# Designing a nanobody against a PemK-like protein

The target is a PemK-like protein from Natronococcus.

Target sequence: MNEPFPRGAVVVSGDLVGSRSKRPFVLISTEAHPFYGEEYTAIPLTTTSRSAAFELTETRFREGGLPRRSYALPWNIATLKHEGVSTHAGTLTQEATETLVEQAIGYLREDPP

Starting nanobody, numbered sequentially rather than by an antibody scheme: QVQLVESGGGLVQAGGSLRLSCAASGYISSLLSMGWYRQAPGKERELVAGIFLSSGITYYADSVKGRFTISRDNAKNTVYLQMNSLKPEDTAVYYCAALDRHNLNYYYWGQGTQVTVSS

Predicted starting complex, target first:
């Protein structure tokens, strides 16, 4: 039995639909996920700088990192299977992970009346 | 376009308490978070504590957990850092910082307030 990757882990993985193309993601789901340890909610990363993307500077990792400057896309939410993860490249700080989650929620939640 | 003004720093003996304030003004409606960083002479600036303004979730550096508390007033324009059980190692310039959801890669910074803890 494999231990779940920690929240904020930056991993290289395929997506839920079984694509053979692997790309980096940051894991944002908690133990409350109904398939915790088997699946994760995640945000994909890109190496293309975009105005709304969250830049993963060295200070935003608490361990590890990526070989190229990467950016998280908080408007883009994916599901990953644990068995599809090939690499655990690093882990973000709590501050960085929560910043991504807060921004993602802001794209999903309607303004209150 | 956001201004941050710190206050409350000073000299205090070890074991004492101090309360820092940071007032935000300007275009503040889209601020995502506010918090505190500190920098001691010859050291890198480091996170102390922060709060997300929508959810109220707080986070702390390990070195201050259980001793420092971040909070905000009901108007959500001002955050406070209550610093208890102060140690000489807490001596630093304390900076207020804010993050705007429209530019997650640029922090606004205050001018800093000195905290000195004597033994």

All structures here are computed, and whether a change helps or harms binding is a prediction that no experiment has checked.

## Framework position 59 and the binding loops

Step 1 changes tyrosine 59 to histidine in the binder's framework. By the model, the variant is far less likely to bind. Tyr59 rests against target Glu95, whereas the histidine variant yields no reliable structure of the complex. A smaller, more polar ring may cover this spot poorly, but there are no new contacts to support that explanation. The starting design remains the baseline.

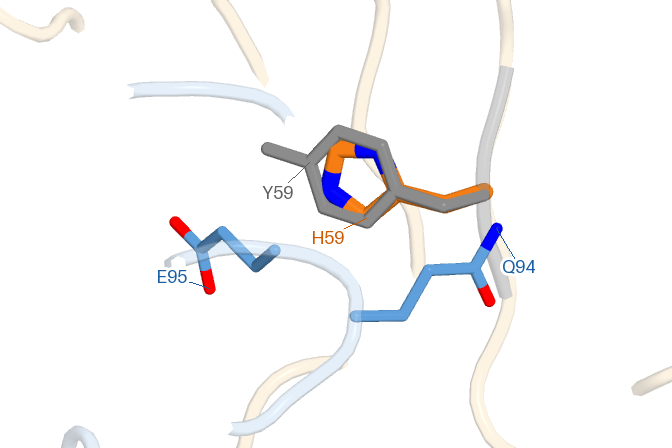
Tyrosine 59 to histidine, overlaid on the starting pose near target Gln94 and Glu95, with the old side chain gray, the new one orange and target residues blue. Only one of the repeated predictions is pictured each time, with dashes for its possible hydrogen bonds; the text follows the consensus of the predictions, so the two can differ.

Step 2 combines serine 54 to tyrosine in CDR2 with leucine 104 to valine in CDR3. The pair outperforms the baseline in silico, and both replacements are kept. Ser54 only grazes target Glu102 and Arg109, while Tyr54 lies against Arg109 and hydrogen bonds to it. Val104 preserves the leucine's contacts with target Phe54 and Gln103 and its backbone hydrogen bond to Arg60, and adds Thr99.

Elsewhere, binder Leu32 gains contact with target Gln103, and binder Arg101 meets target Gly106 but loses a side-chain hydrogen bond to Gln103. This step alone cannot divide the credit between the replacements.

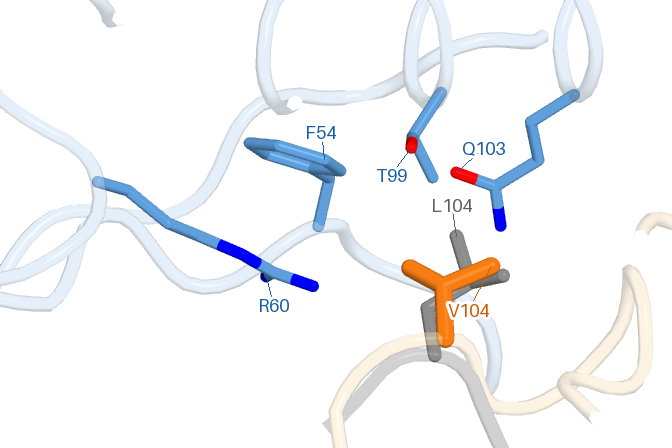
Leucine 104 to valine, among target Phe54, Arg60, Thr99 and Gln103.

Step 3, arginine 101 to lysine in CDR3, is computed to be favorable. Both residues hydrogen bond through their backbone to target Gln103 and Tyr107. Lysine gives up the arginine's packing against those residues, but stays against target Gly106 and adds a hydrogen bond to its backbone. Carbonyl groups near the end of a helix often lack partners, so a flexible, positively charged amine plausibly suits this site. Lys101 joins the baseline.

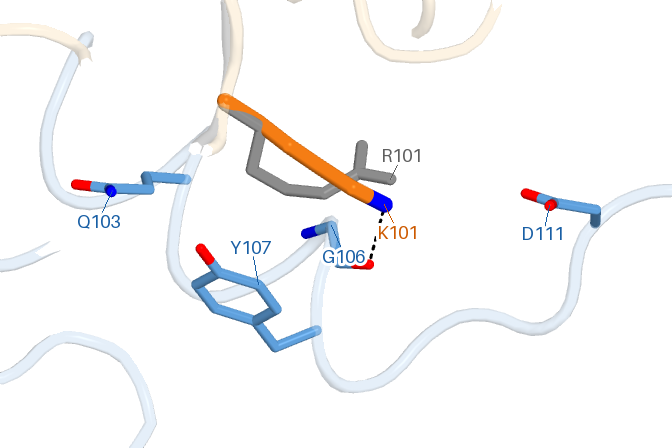
Arginine 101 to lysine, with target Gln103, Gly106, Tyr107 and Asp111.

Step 4 changes framework tyrosine 59 to methionine, and the model rates the design more likely to bind. Where tyrosine meets only target Glu95, methionine lies along Gln94, Glu95 and Glu98. Binder Lys101 also settles against target Tyr107. Glutamine and glutamate have nonpolar stems beneath their polar tips, and a flexible, nonpolar chain may follow those stems better than either a tyrosine or a histidine ring. Met59 is carried forward.

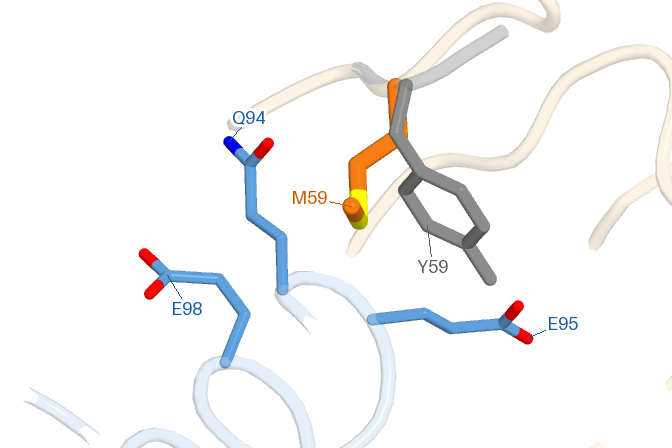
Tyrosine 59 to methionine, beside target Gln94, Glu95 and Glu98.

## CDR1 and CDR2 around target Glu102

Step 5, leucine 32 to proline in CDR1, underperforms by a wide margin in silico. Leucine touches target Glu102 and Gln103, but proline reaches only Glu102. In CDR3, Lys101 loses its backbone hydrogen bonds to target Gln103 and Tyr107, along with its packing against the latter. A new contact between binder Leu47 and target Glu95 does not compensate. Proline restricts the backbone and removes its amide hydrogen, which may disturb how neighboring loops sit together. Leu32 stays.

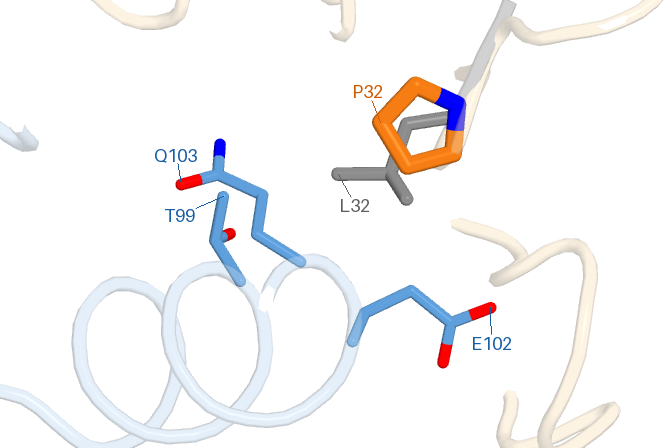
Leucine 32 to proline, near target Thr99, Glu102 and Gln103.

Step 6 makes two replacements in CDR2, phenylalanine 52 to tyrosine and serine 55 to leucine. Together they are computed to be unfavorable. Tyr52 keeps the ring's contacts with target Glu98, Thr99 and Glu102, and adds hydrogen bonds to Thr99 and the backbone of Glu95. Leu55 touches target Glu102 and Ile105 and bonds to Glu102 through its backbone, but cannot supply the serine's side-chain hydrogen bond.

Losing that hydroxyl beside a carboxylate may outweigh the added contacts, although either replacement could be responsible. Neither is kept.

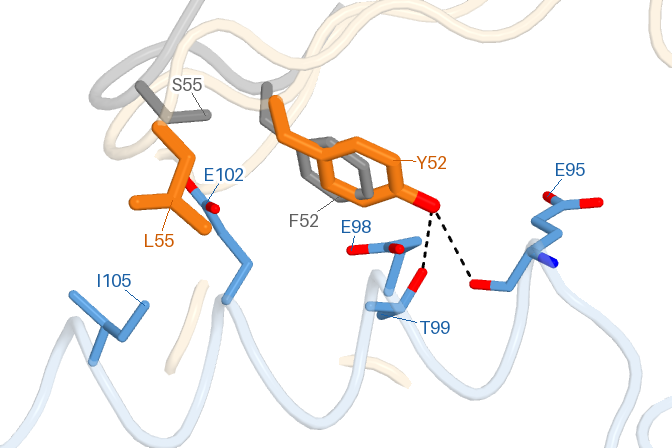
Phenylalanine 52 to tyrosine and serine 55 to leucine, with target Glu95, Glu98, Thr99, Glu102 and Ile105.

Step 7 changes leucine 53 to phenylalanine in CDR2 and outperforms the baseline in silico. Leu53 has no lasting contact with the target, while Phe53 forms a backbone hydrogen bond to target Glu102. In the framework, Leu47 also comes against target Glu95. Because the new bond uses the main chain, the ring probably acts indirectly, perhaps by favoring a loop shape that turns the backbone toward the glutamate. Phe53 enters the baseline.

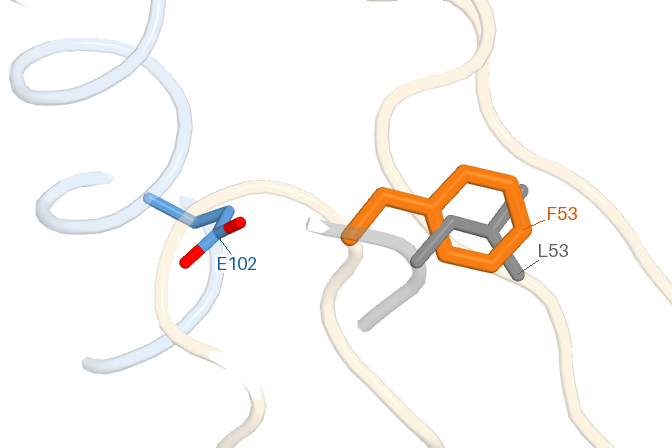
Leucine 53 to phenylalanine, beside target Glu102.

## CDR3 and neighboring CDR1

Step 8, leucine 99 to glutamate in CDR3, is computed to be strongly unfavorable. Either side chain only brushes target Thr99, and the contact that disappears is between binder Leu47 and target Glu95. This hardly explains so large an effect. One possibility is that a negative charge is costly near a helix already carrying Glu95, Glu98 and Glu102. The baseline keeps Leu99.

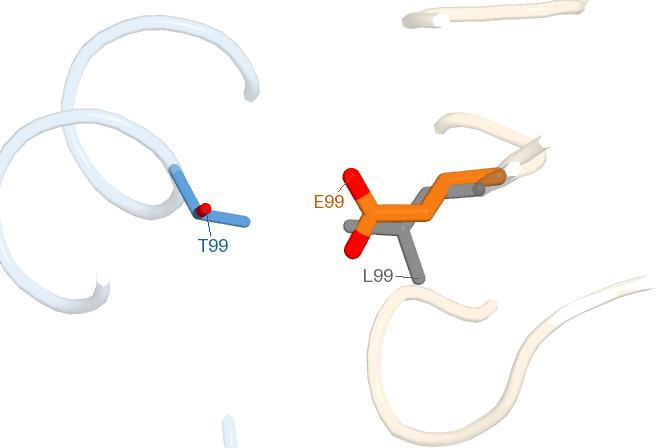
Leucine 99 to glutamate, next to target Thr99.

Step 9 pairs leucine 32 to glutamine in CDR1 with asparagine 105 to methionine in CDR3. The model finds this variant much less likely to bind. In the baseline, Leu32 leans on target Glu102 and Gln103, while Asn105 hydrogen bonds to target Arg60 and to the backbone of Ala53 and Glu55. The variant cannot be placed on the target with any certainty, so its contacts are unknown. Methionine lacks the amide behind that network, and glutamine makes a nonpolar contact residue polar. Either change could do the damage, and both are discarded.

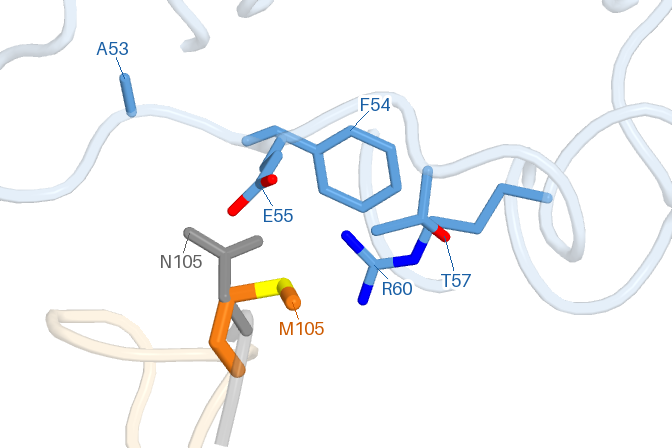
Asparagine 105 to methionine, with target Ala53, Phe54, Glu55, Thr57 and Arg60.

## The tip of CDR2

Step 10 changes binder tyrosine 54 to lysine, which greatly underperforms in silico. In the current baseline, Tyr54 sits differently than in step 2: it lies across target Glu102, Ile105, Gly106 and Pro112, with a backbone hydrogen bond to Glu102. Lysine exchanges all this for a salt bridge to target Asp111. Binder Phe53 and Ser55 also lose their backbone bonds to Glu102, and Leu32 parts from target Gln103. The charge pair appears to be a poor substitute for a well-seated loop, and Tyr54 stays.

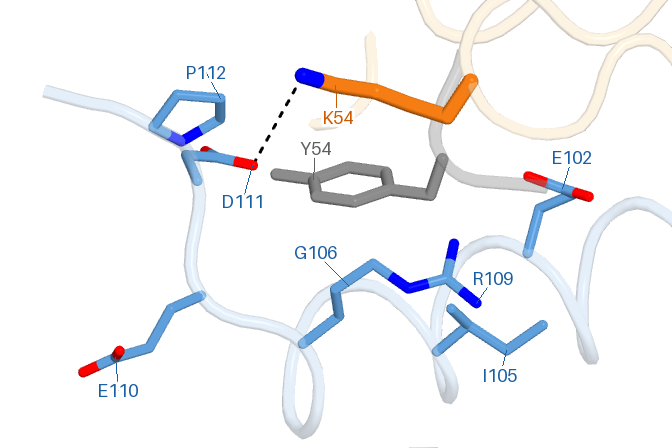
Tyrosine 54 to lysine, with target residues including Glu102, Ile105, Asp111 and Pro112.

Step 11 returns binder tyrosine 54 to serine, the starting residue. The reversal is computed to be highly unfavorable. Serine hydrogen bonds to target Arg109 but loses the ring's packing. The backbone bonds from binder positions 53 to 55 to target Glu102 vanish, as does the contact of Leu32 with target Gln103. This isolates one replacement from step 2: Tyr54 matters in the present design and is retained, while the separate contribution of Val104 remains unknown.

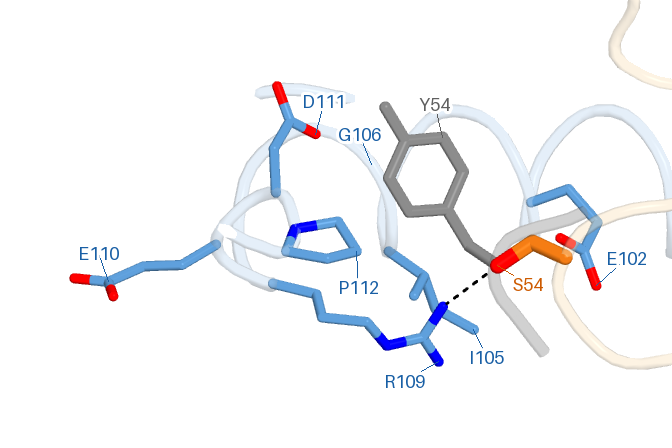
Tyrosine 54 to serine, near target Glu102, Ile105, Arg109 and Pro112.

Step 12 changes binder tyrosine 54 to asparagine, making the design far less likely to bind, by the model. Asparagine touches target Glu102, bonds to it through both side chain and backbone, and adds a backbone bond to Arg109. However, it leaves target Ile105, Gly106 and Pro112 uncovered, and binder Lys101 loses its hold on Gly106 and its backbone bond to target Tyr107. Extra local hydrogen bonds seemingly cannot replace the broad ring. The baseline is unchanged.

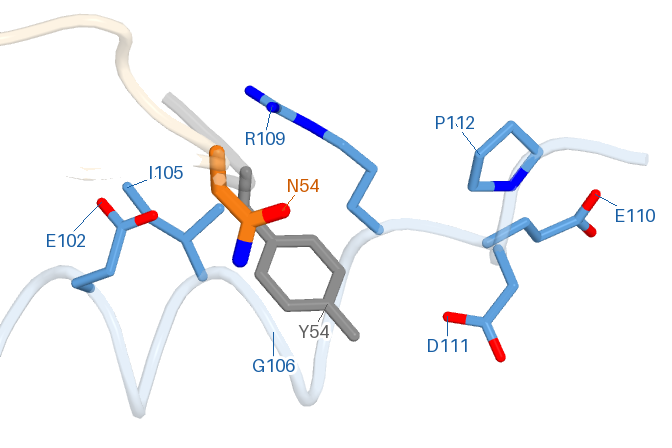
Tyrosine 54 to asparagine, shown with target Glu102, Gly106, Arg109 and their neighbors.

Step 13, serine 55 to phenylalanine in the same loop, underperforms severely in silico. Serine engages target Glu102 with both hydroxyl and backbone, whereas phenylalanine simply rests on target Ile105. Binder Ile57 gains contact with target Glu98, but Phe53 loses its bond to Glu102 and Tyr54 slips off target Gly106 and Pro112. Position 55 seems to need a small polar residue, a reading that also fits the leucine in step 6. Ser55 is retained.

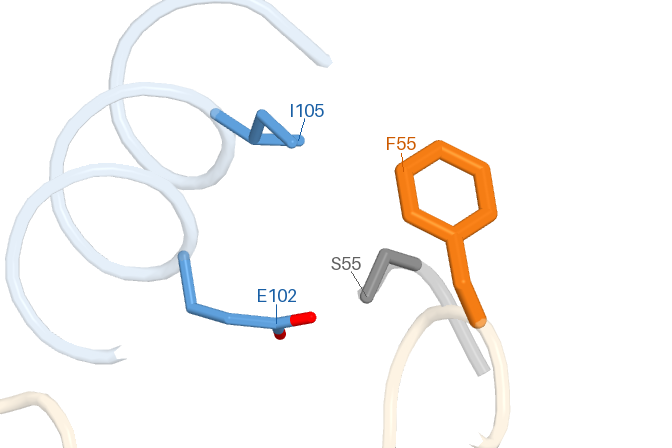
Serine 55 to phenylalanine, beside target Glu102 and Ile105.

Step 14 changes binder tyrosine 54 to arginine, and the computed effect is very unfavorable. Arginine only skims target Glu102, Ile105 and Arg109. As with lysine and serine, the loop's backbone bonds to Glu102 are lost, along with the contact between binder Leu32 and target Gln103. Neither length nor positive charge appears sufficient. Taken together, the variants at position 54 suggest that the aromatic ring seats CDR2 against the helix, and Tyr54 remains.

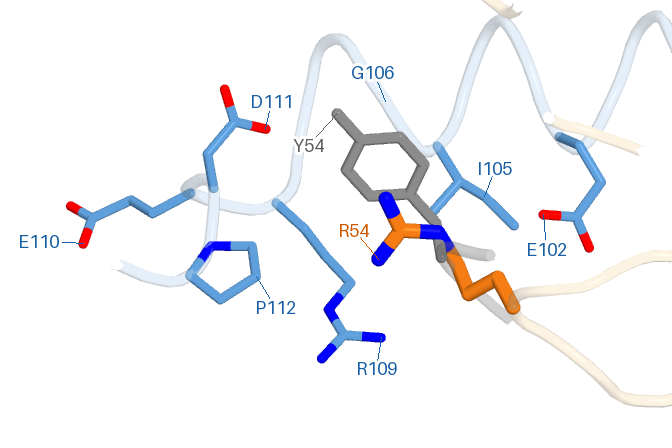
Tyrosine 54 to arginine, with target residues including Glu102, Ile105 and Arg109.

## The flanks of CDR2 near target Glu98

Step 15 changes binder isoleucine 57 to lysine. By the model, the variant is about as likely to bind as the baseline. Isoleucine scarcely reaches target Glu98, and lysine lies against it without forming a salt bridge. Placing opposite charges near each other need not help, perhaps because water already satisfies both. Ile57 stays.

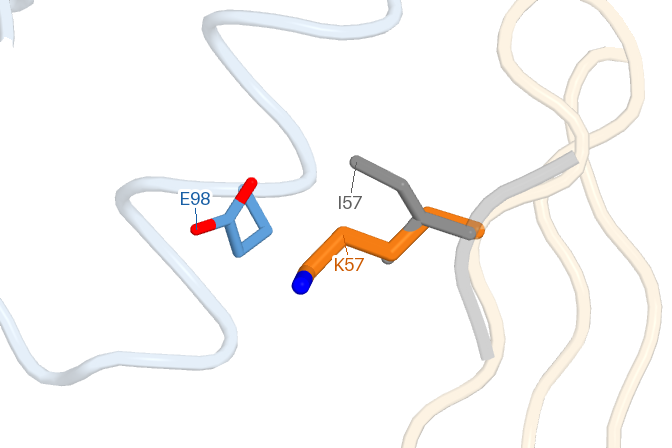
Isoleucine 57 to lysine, next to target Glu98.

Step 16, binder phenylalanine 52 to glycine, is computed to be roughly neutral. The ring covers target Glu98, Thr99 and Glu102, while glycine keeps only a faint contact with Glu102. The contacts do not explain why removing so much costs so little, a reminder that a side chain can touch the target without being essential. With no predicted gain, the baseline keeps Phe52.

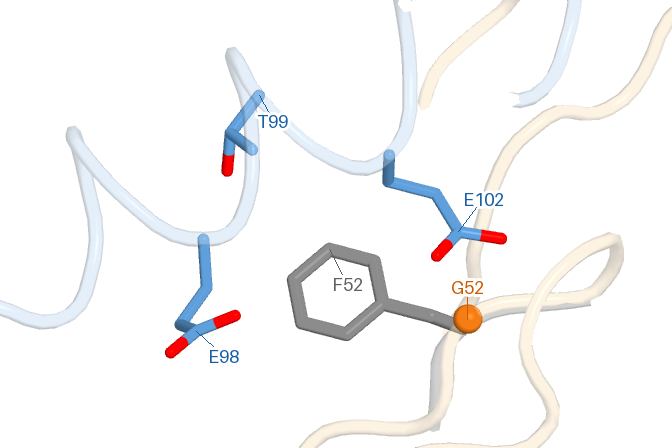
Phenylalanine 52 to glycine, with target Glu98, Thr99 and Glu102.

## The whole interface

The best design is the baseline reached in step 7, which the model rates far more likely to bind than the starting nanobody. It carries leucine 53 to phenylalanine, serine 54 to tyrosine, tyrosine 59 to methionine, arginine 101 to lysine and leucine 104 to valine.

Final sequence: QVQLVESGGGLVQAGGSLRLSCAASGYISSLLSMGWYRQAPGKERELVAGIFFYSGITMYADSVKGRFTISRDNAKNTVYLQMNSLKPEDTAVYYCAALDKHNVNYYYWGQGTQVTVSS

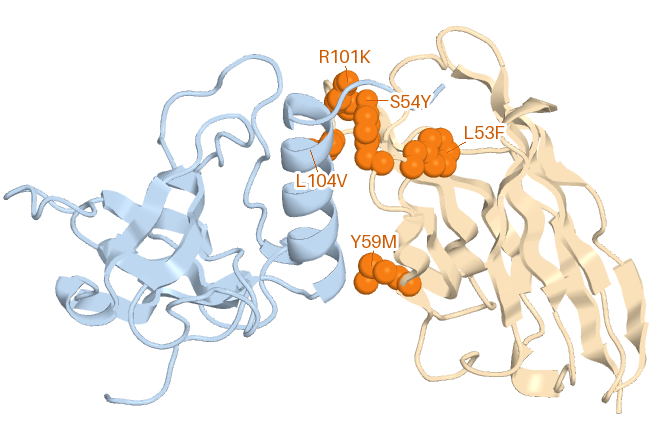
The final complex, with the target pale blue, the binder pale orange and side chains that differ from the start as orange spheres.

The predictions favor a binder that follows the target's helix from Gln94 to Tyr107, with Glu102 held by the backbone of binder residues 53 to 55. That arrangement fares best with phenylalanine at 53, a broad tyrosine ring at 54 and a small hydroxyl-bearing serine at 55. A flexible, nonpolar methionine at binder position 59 suits one end of the helix, lysine at 101 suits the other, and Leu32 covers the middle.

Other modelled contacts are not tested individually. Binder Tyr37 and Tyr107 hydrogen bond to target Glu95, and binder His102 to target Tyr107. The nonpolar Val104 and the amide of Asn105 extend the binder's reach to target Ala53 through Glu55 and Arg60.

Binder positions 52 and 57 appear more tolerant. The predictions argue against proline at 32, histidine at 59, negative charge at 99, bulky nonpolar residues at 55, and trading the ring at 54 for a charged or small polar side chain. On this target, they favor keeping the loops' backbone hydrogen bonds intact over adding a side-chain contact at their expense.